# Reading a nanobody interface on a Vibrio lytic transglycosylase

The surface covered here belongs to a lytic transglycosylase from Vibrio, possibly one domain of the full protein. It is made of helices and adjoining loops, with charged side chains beside aromatic and aliphatic ones. The binder is a nanobody with three variable loops, CDR1 to CDR3.

Target sequence: MSMLRKIVLTLSLFSSVALANSHKQIYEDVEQKHNIPKEVLYALALTETGITTDEGQFMPWSYTLNWRGISYRFNSKSSACESLEWILTVSNAVDIGETQLHWKYHNKATGSACDYFDRDIAINRSAEVMNDCYKKHSNWIKAAGCYHRPAGGELAKIYEMKYLTHLKNVLNQEW

Starting nanobody: DVQLQASGGGSVQAGGSLRLSCVASQNVSSFDTLGWYRQVPGSQRERVALILYDFTRYAGSVEGRFTISRDNAKNSIYLQMNNLKPEDSAVYYCRASDSDVYWGQGTQVTVSS

Predicted starting complex, target first:
């Protein structure tokens, strides 16, 4: 009885580690390519789309839209893309993907709005935007505010406080 | 015009130690990010150690063996490298950034078996 339970428990744990490692790999790749700390980008994604999974893991969510202040989360790219395509018939003021790229400002950097549901495309673009903001502000926390609200102001400062909380959490944990 | 001057490289046997130094032409407290990178010929520079605000981060291959630090009074950052291995052989570059990125000229570390 006790030996069978130990074997079952051992087998059920290894898949969670593999999934967590693959989710973060893109941030290491983008750090290398864009010369931006991976922790800075991951904290941005957590600030924008962080959700606690059924397994208890806090992580970003790729298939996310925000339109008129309401967040919509989808289980697939195809369903997210269908909703996005409808929104775009009436508005370009929509945040797309894991890092919530605002379509009005980022529509010339890609061929299709649905591309921003692809993690490699979205996170690479977000690194470019964060680096541009960093050049303006010389501070990653203010760069995150600039990312969220290029015009600045009180809403950017509120976002900066949320971002700082996530950045501290990311910097305090094992990668 | 920021200048970073790296030094302290050299040759050691495996298991040895080295301390790298990087002196900045301005106060190191003015930089948001400080780090050490390394490069072997034919490869990209890889991050070895980082100071971001009050936090330090390390590459997994060096964690527990290397320590990054700074001395604001001397405008310097350091990399203490203990228990060196042949795979640690590389040119080591210090890096600092504010809105721009600045690199040191590099210092060679060679670890023999």
């Amino acid at each position: 009885m006790s030996m069978l339970r130990k074997i079952v428990l051992t087998l059920s744990l290894f898949s969670s580690v593999a999934l967590a490692n693959s989710h973060k790999q893109i941030y290491e790749d983008v750090e290398q390519k864009h010369n931006i700390p991976k922790e800075v980008l991951y904290a941005l994604a957590l600030t924008e789309t962080g959700i606690t999974t059924d397994e208890g893991q806090f992580m970003p969510w790729s298939y996310t839209l925000n339109w008129r202040g309401i967040s919509y989360r989808f289980n697939s790219k195809s369903s997210a893309c269908e909703s996005l395509e409808w929104i775009l018939t009436v508005s370009n003021a929509v945040d797309i993907g894991e890092t919530q790229l605002h379509w009005k400002y980022h529509n010339k950097a890609t061929g299709s709005a649905c591309d921003y549901f692809d993690r490699d495309i979205a996170i690479n673009r977000s690194a470019e935007v964060m680096n541009d903001c960093y050049k303006k502000h010389s501070n990653w926390i203010k760069a995150a505010g600039c990312y969220h609200r290029p015009a600045g102001g009180e809403l950017a400062k509120i976002y900066e406080m949320k971002y700082l909380t996530h950045l501290k959490n990311v910097l305090n944990q094992e990668w | 015009d920021v200048q970073l001057q790296a030094s302290g490289g050299g040759s050691v046997q495996a298991g040895g130690s080295l301390r790298l130094s990087c002196v900045a032409s301005q106060n190191v407290s003015s930089f948001d990010t400080l780090g050490w990178y390394r490069q072997v010929p034919g490869s990209q520079r890889e991050r070895v150690a980082l100071i971001l605000y009050d936090f330090t981060r390390y590459a997994g291959s060096v964690e527990g063996r290397f320590t990054i630090s700074r001395d604001n009074a001397k405008n310097s950052i350091y990399l203490q490298m203990n228990n060196l291995k042949p795979e640690d052989s590389a040119v080591y570059y210090c890096r600092a950034s504010d809105s721009d990125v600045y690199w040191g000229q590099g210092t060679q570390v060679t670890v023999s078996s």

Numbering runs sequentially along each chain and follows no antibody scheme. Nothing here is measured: the structures are predicted, and a model's rating of the interface decides each outcome. Every mutant carries changes to the nanobody and is compared with the parent, the best design up to that point.

## 1. D98->T

Problem: What happens when D98->T replaces an acid in CDR3 with a small alcohol?

Solution: Computed binding goes up sharply, and this mutant becomes the parent. D98 hydrogen-bonds to target Y134 through its own backbone. T98 keeps that bond and adds one to the backbone of target S138. A plausible reason is that a hydroxyl can donate a hydrogen bond, which a charged carboxylate cannot.

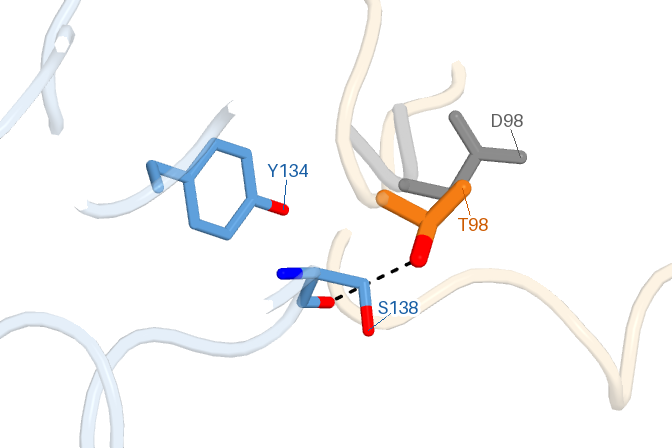
D98->T beside target Y134 and S138, with the old side chain gray, the new one orange and target residues blue. Dashes in these pictures mark polar contacts in a single prediction; the text goes by what most predictions agree on, which may be fewer bonds.

## 2. L50->N, Y53->M, S99->A

Problem: How do L50->N and Y53->M in CDR2 fare alongside S99->A in CDR3?

Solution: The calculation strongly disfavors them, and the parent stays. In the parent, L50 grazes target P37 and E39, Y53 bonds to the target W140 backbone and rests against I141 and L167, and S99 lies on target K135 and S138. The mutant docks elsewhere: N50 bonds to target E82, M53 sits among target Y72, F74, S83, W86 and I87, and A99 skims target N75 and S76. Losing the tyrosine may unseat the original pose, but no change is isolated.

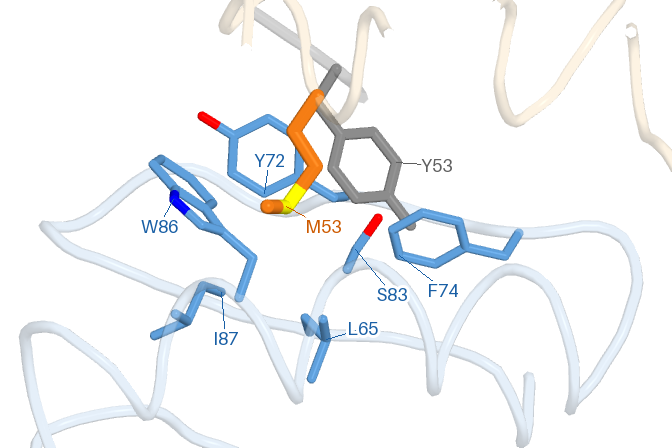
Y53->M near target Y72, F74, W86 and I87, with the old binder laid onto the new pose.

## 3. D32->N, L52->W, S97->I

Problem: What follows from D32->N in CDR1, L52->W in CDR2 and S97->I in CDR3?

Solution: They are expected to reduce affinity greatly, and the model cannot place the mutant reliably. The parent's D32 and S97 both hydrogen-bond to target Y134, while L52 leans on target L171. Isoleucine lacks serine's hydroxyl, asparagine removes a charge and tryptophan needs more room; any of these could matter.

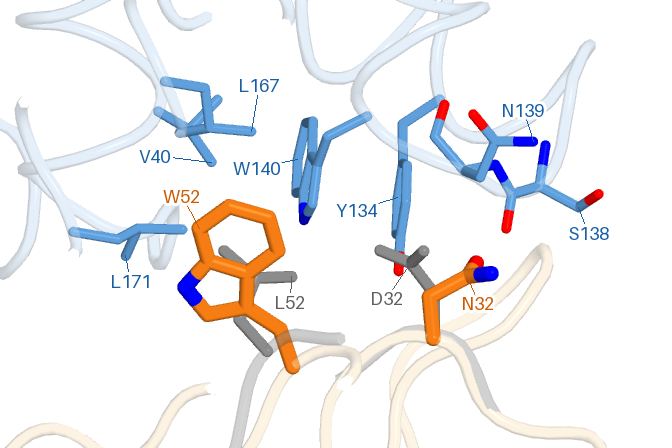
D32->N and L52->W laid onto the parent's pose, near target Y134, W140 and L171.

## 4. R95->K

Problem: Can lysine stand in for arginine at the base of CDR3, as in R95->K?

Solution: Computed binding drops steeply. R95 hydrogen-bonds to the backbone of target N35, whereas K95 bonds to that residue's side chain. Since the charge is preserved, arginine's reach or flat guanidinium group may be what counts, though so small a contact shift hardly explains the size of the loss.

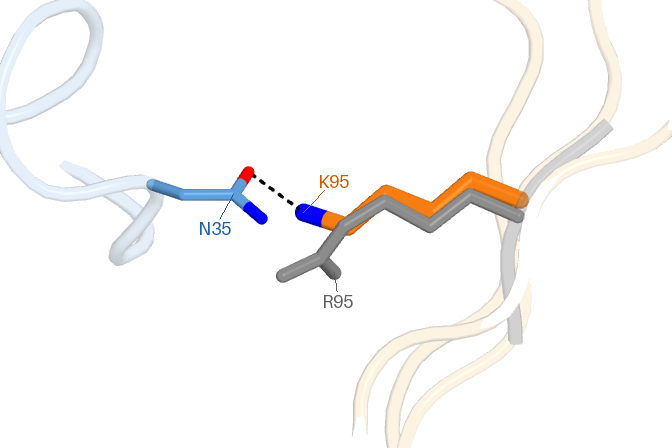
R95->K beside target N35.

## 5. Y53->R, V101->N

Problem: What is the effect of Y53->R in CDR2 with V101->N in CDR3?

Solution: The pair is heavily disfavored by the calculation, which finds no dependable binding position. V101 has no lasting contact with the target, so suspicion falls on position 53. Arginine there would bring a charge to the greasy target residues I141 and L167, although V101->N could also disturb its own loop.

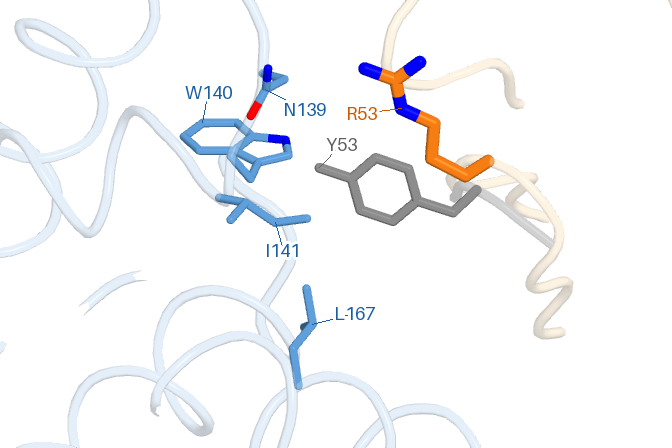
Y53->R laid onto the parent's pose, near target W140, I141 and L167.

## 6. S99->G, V101->P

Problem: How does CDR3 respond to S99->G and V101->P?

Solution: The changes are expected to enhance affinity, and both pass into the new parent. S99 rests on target K135 and S138; G99 instead bonds through its backbone to target Y134, as T98 gives up its own bond there. Position 101 stays out of steady contact. Elsewhere, D32 gains a bond to the target W140 backbone, T33 gains one to target Y134, and R47 settles against target E31. Flexible glycine and rigid proline may together reshape the loop.

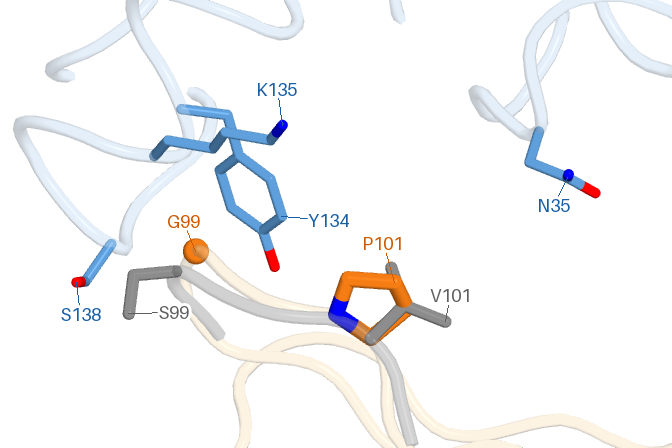
S99->G and V101->P with target N35, Y134, K135 and S138.

## 7. D32->Q, G99->R

Problem: What do longer side chains do, with D32->Q in CDR1 and G99->R in CDR3?

Solution: Computed binding goes down a long way. The binder's new glutamine still bonds to the target W140 backbone but leaves Y134 for N139. R99 likewise trades target Y134 for K135, a like-charged neighbor. T98 regains its bond to Y134, but T33 loses its own, and R95 loses the target N35 backbone. A looser hold on Y134 is one likely cost.

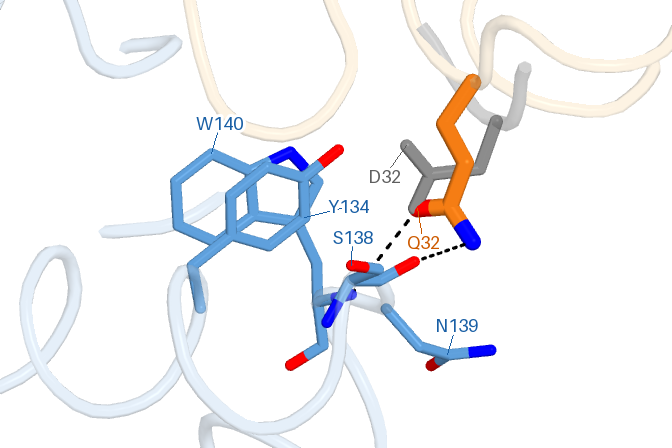
D32->Q near target Y134, S138, N139 and W140.

## 8. D32->G, F55->L, S97->D

Problem: Where do D32->G in CDR1, F55->L in CDR2 and S97->D in CDR3 lead?

Solution: A large loss of affinity is expected, and the predicted placement is unreliable. The changes remove the D32 and S97 side chains that bond to target Y134, and also the F55 ring covering target K168, L171 and N172. Their separate costs cannot be told apart.

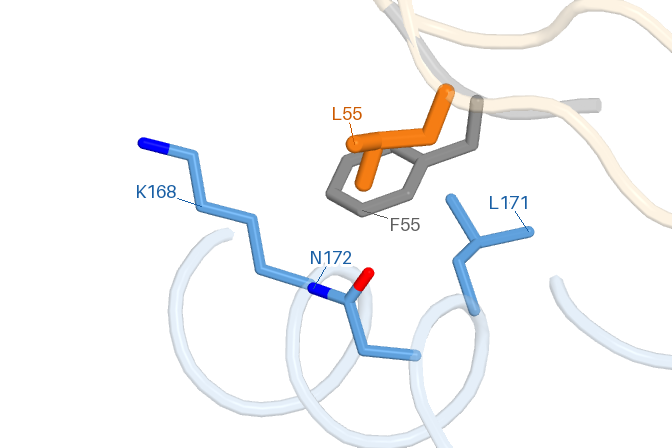
F55->L near target K168, L171 and N172.

## 9. T33->A, R57->T, T98->N

Problem: How does the design take T33->A in CDR1, R57->T in CDR2 and T98->N in CDR3?

Solution: The calculation disfavors it by a wide margin. A33 cannot make threonine's hydrogen bonds to target Y134 and W140. T57 holds on to target L171 but loses arginine's salt bridge with E39 and its bond to the Q173 backbone. N98 drops the bond to the target S138 backbone and only brushes Y134. These polar losses probably add up.

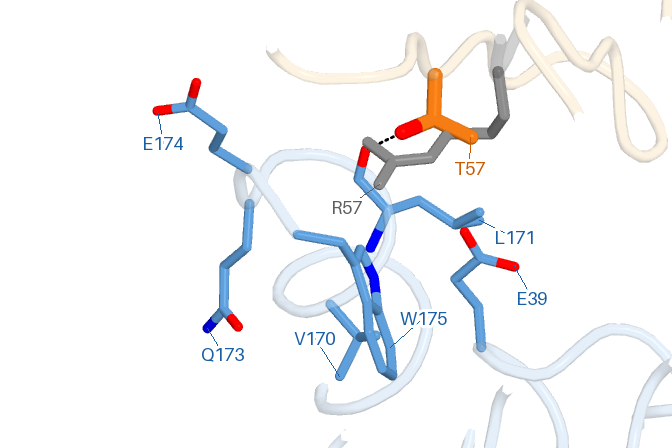
R57->T near target E39, L171 and Q173.

## 10. T98->Y, D100->R

Problem: What comes of T98->Y and D100->R, both in CDR3?

Solution: Computed binding is essentially unchanged, so the parent is kept. Y98 lies against target S138 in place of threonine's hydrogen bond. Position 100 remains marginal, shifting from the edge of target K135 to that of Y134. T33 loses its bond to target Y134, and R47 its close fit against E31. Position 98 can apparently accept a ring, at least in this pairing.

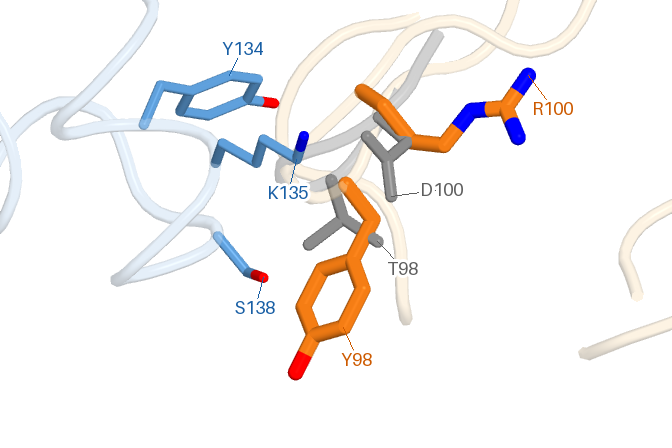
T98->Y and D100->R beside target Y134, K135 and S138.

## 11. F55->V, R57->M, R95->N

Problem: How do F55->V and R57->M in CDR2 combine with R95->N in CDR3?

Solution: Strongly disfavored by the calculation, this mutant yields no trustworthy complex. Valine offers less surface than F55 to the helix around target L171, methionine cannot form a salt bridge with target E39, and asparagine may fall short of the target N35 backbone. Each could contribute.

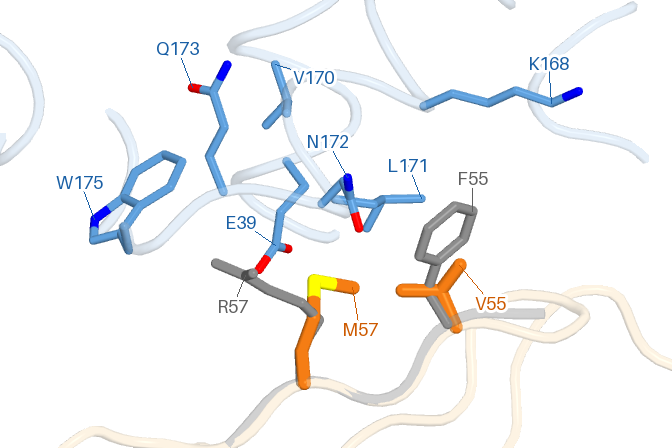
R57->M and F55->V laid onto the parent's pose, near target E39, K168, L171 and N172.

## 12. T98->R

Problem: What does T98->R in CDR3 do by itself?

Solution: It is expected to reduce affinity severely. Threonine's bond to the target S138 backbone gives way to one from R98's own backbone to S138. The disturbance spreads to CDR1, where D32 loses the target W140 backbone and T33 loses both Y134 and W140. Since tyrosine is tolerated in mutant 10, bulk alone seems an unlikely cause; positive charge at this spot may contribute.

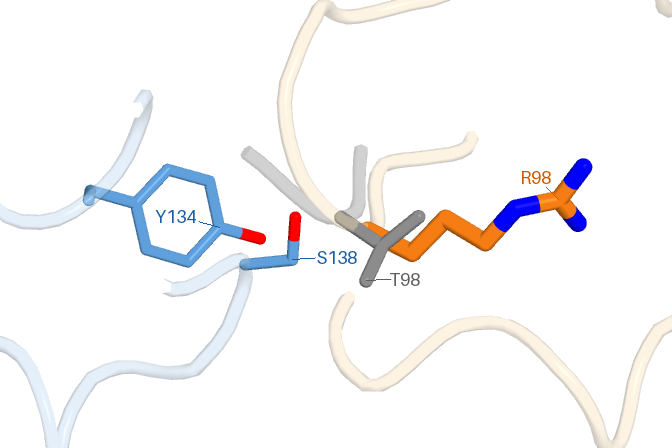
T98->R beside target Y134 and S138.

## 13. D32->S, F55->R, R95->K

Problem: What results from D32->S in CDR1, F55->R in CDR2 and R95->K in CDR3?

Solution: Computed binding falls far below the parent's, with no reliable docking. R95->K is costly alone in mutant 4 and may suffice here. In addition, serine may be too short to bridge target Y134 and W140, and R55 would put a positive charge near target K168.

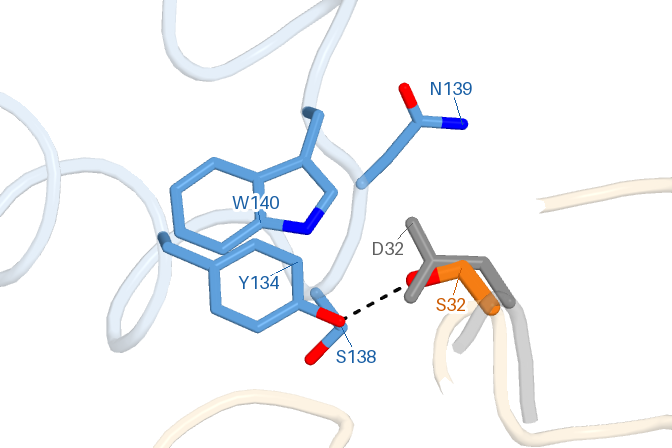
D32->S near target Y134, N139 and W140.

## 14. Y53->L, G99->D

Problem: How does Y53->L in CDR2 work with G99->D in CDR3?

Solution: The calculation disfavors the pair, though less severely than the previous mutant. L53 finds hydrophobic partners in target L167 and L171 but gives up I141 and the hydrogen bond to the W140 backbone. D99 touches target K135 and S138 without glycine's bond to Y134. T33 also loses target Y134, and R95 the N35 backbone. The new packing seems not to repay the lost bonds.

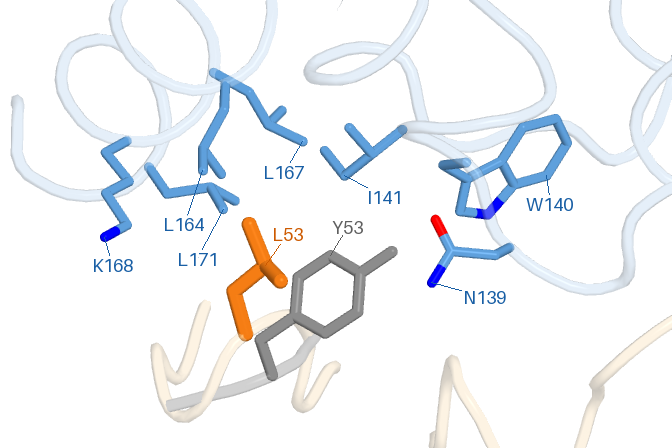
Y53->L near target W140, I141, L167 and L171.

## 15. D32->Q, T33->V

Problem: What happens to CDR1 under D32->Q and T33->V?

Solution: Affinity is expected to fall substantially, and the model settles on no convincing arrangement. The parent's D32 and T33 each hydrogen-bond to target Y134 and W140. Valine has threonine's shape without its hydroxyl, and glutamine is longer than aspartate and uncharged, so together they plausibly dismantle this network.

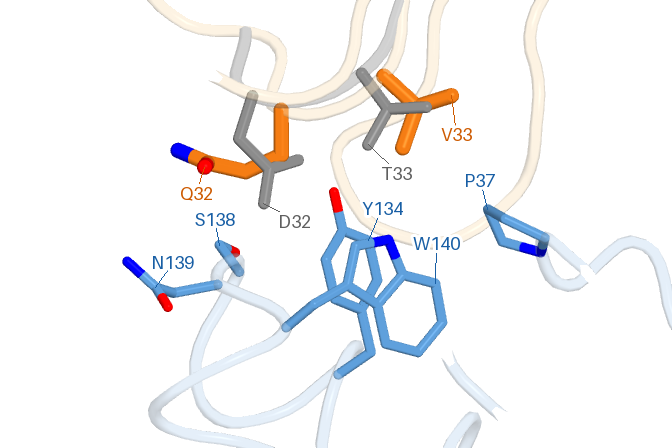
D32->Q and T33->V near target Y134, N139 and W140.

## 16. D54->G, F55->Y, D100->Q

Problem: What is the outcome of D54->G and F55->Y in CDR2 with D100->Q in CDR3?

Solution: Computed binding goes up, and the new parent carries all three. Y55 covers target K168, L171 and N172 just as phenylalanine does. Position 54 makes no steady contact either way, and Q100 only skims target Y134. The gains lie with neighbors: Y53 now also presses on target W140 and L167, and T98 recovers its backbone bond to target Y134, although T33 loses its bond there. Glycine may let CDR2 settle closer, but no single change can take the credit.

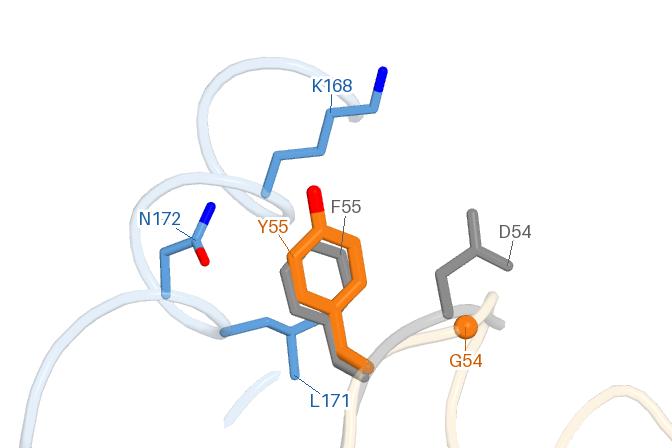
F55->Y and D54->G near target K168, L171 and N172.

## 17. T98->N, G99->Y

Problem: How do the adjacent CDR3 changes T98->N and G99->Y fare?

Solution: They are expected to reduce affinity, so the parent stands. N98 merely rests against target S138, and Y99 against target Y134 and K135, where the old residues make hydrogen bonds. S97 also loses its bonds to target Y134, and D32 its bond to the W140 backbone. The ring may keep the loop's backbone from approaching Y134.

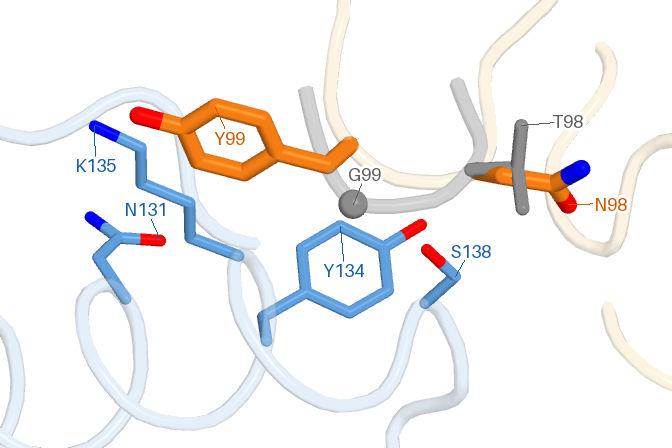
G99->Y and T98->N near target Y134, K135 and S138.

## What the target asks of a binder

The best design is mutant 16, carrying D54->G, F55->Y, D98->T, S99->G, D100->Q and V101->P. The calculation favors it strongly over the start and predicts its interface with confidence.

Final nanobody: DVQLQASGGGSVQAGGSLRLSCVASQNVSSFDTLGWYRQVPGSQRERVALILYGYTRYAGSVEGRFTISRDNAKNSIYLQMNNLKPEDSAVYYCRASTGQPYWGQGTQVTVSS

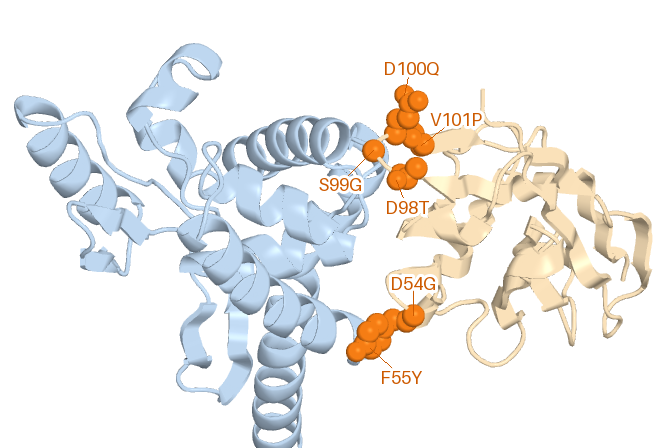
The final complex, with the target pale blue, the binder pale orange and side chains that differ from the start as orange spheres.

The predictions favor a hydrogen-bond network around target Y134, S138 and W140. The binder supplies it with short polar side chains at D32, T33, S97 and T98, and with the backbone of G99. Of these, only position 98 is tested alone.

On the target's hydrophobic patch, they favor binder Y53, which bonds to the W140 backbone while covering I141 and L167. Binder L52 and an aromatic ring at position 55 cover target L171.

At the polar rim, the favored design keeps arginines: R95 for the target N35 backbone, R57 for target E39, and framework R47, never varied, for target E31 and E39. Binder positions 54, 100 and 101 make little contact and appear to offer room for tuning loop shape.

By these predictions, the clearest things to avoid are lysine at binder position 95 and arginine at 98. Combinations that replace D32, T33, Y53 or R57, remove the ring at 55, or put a large or charged side chain at 99 are also disfavored.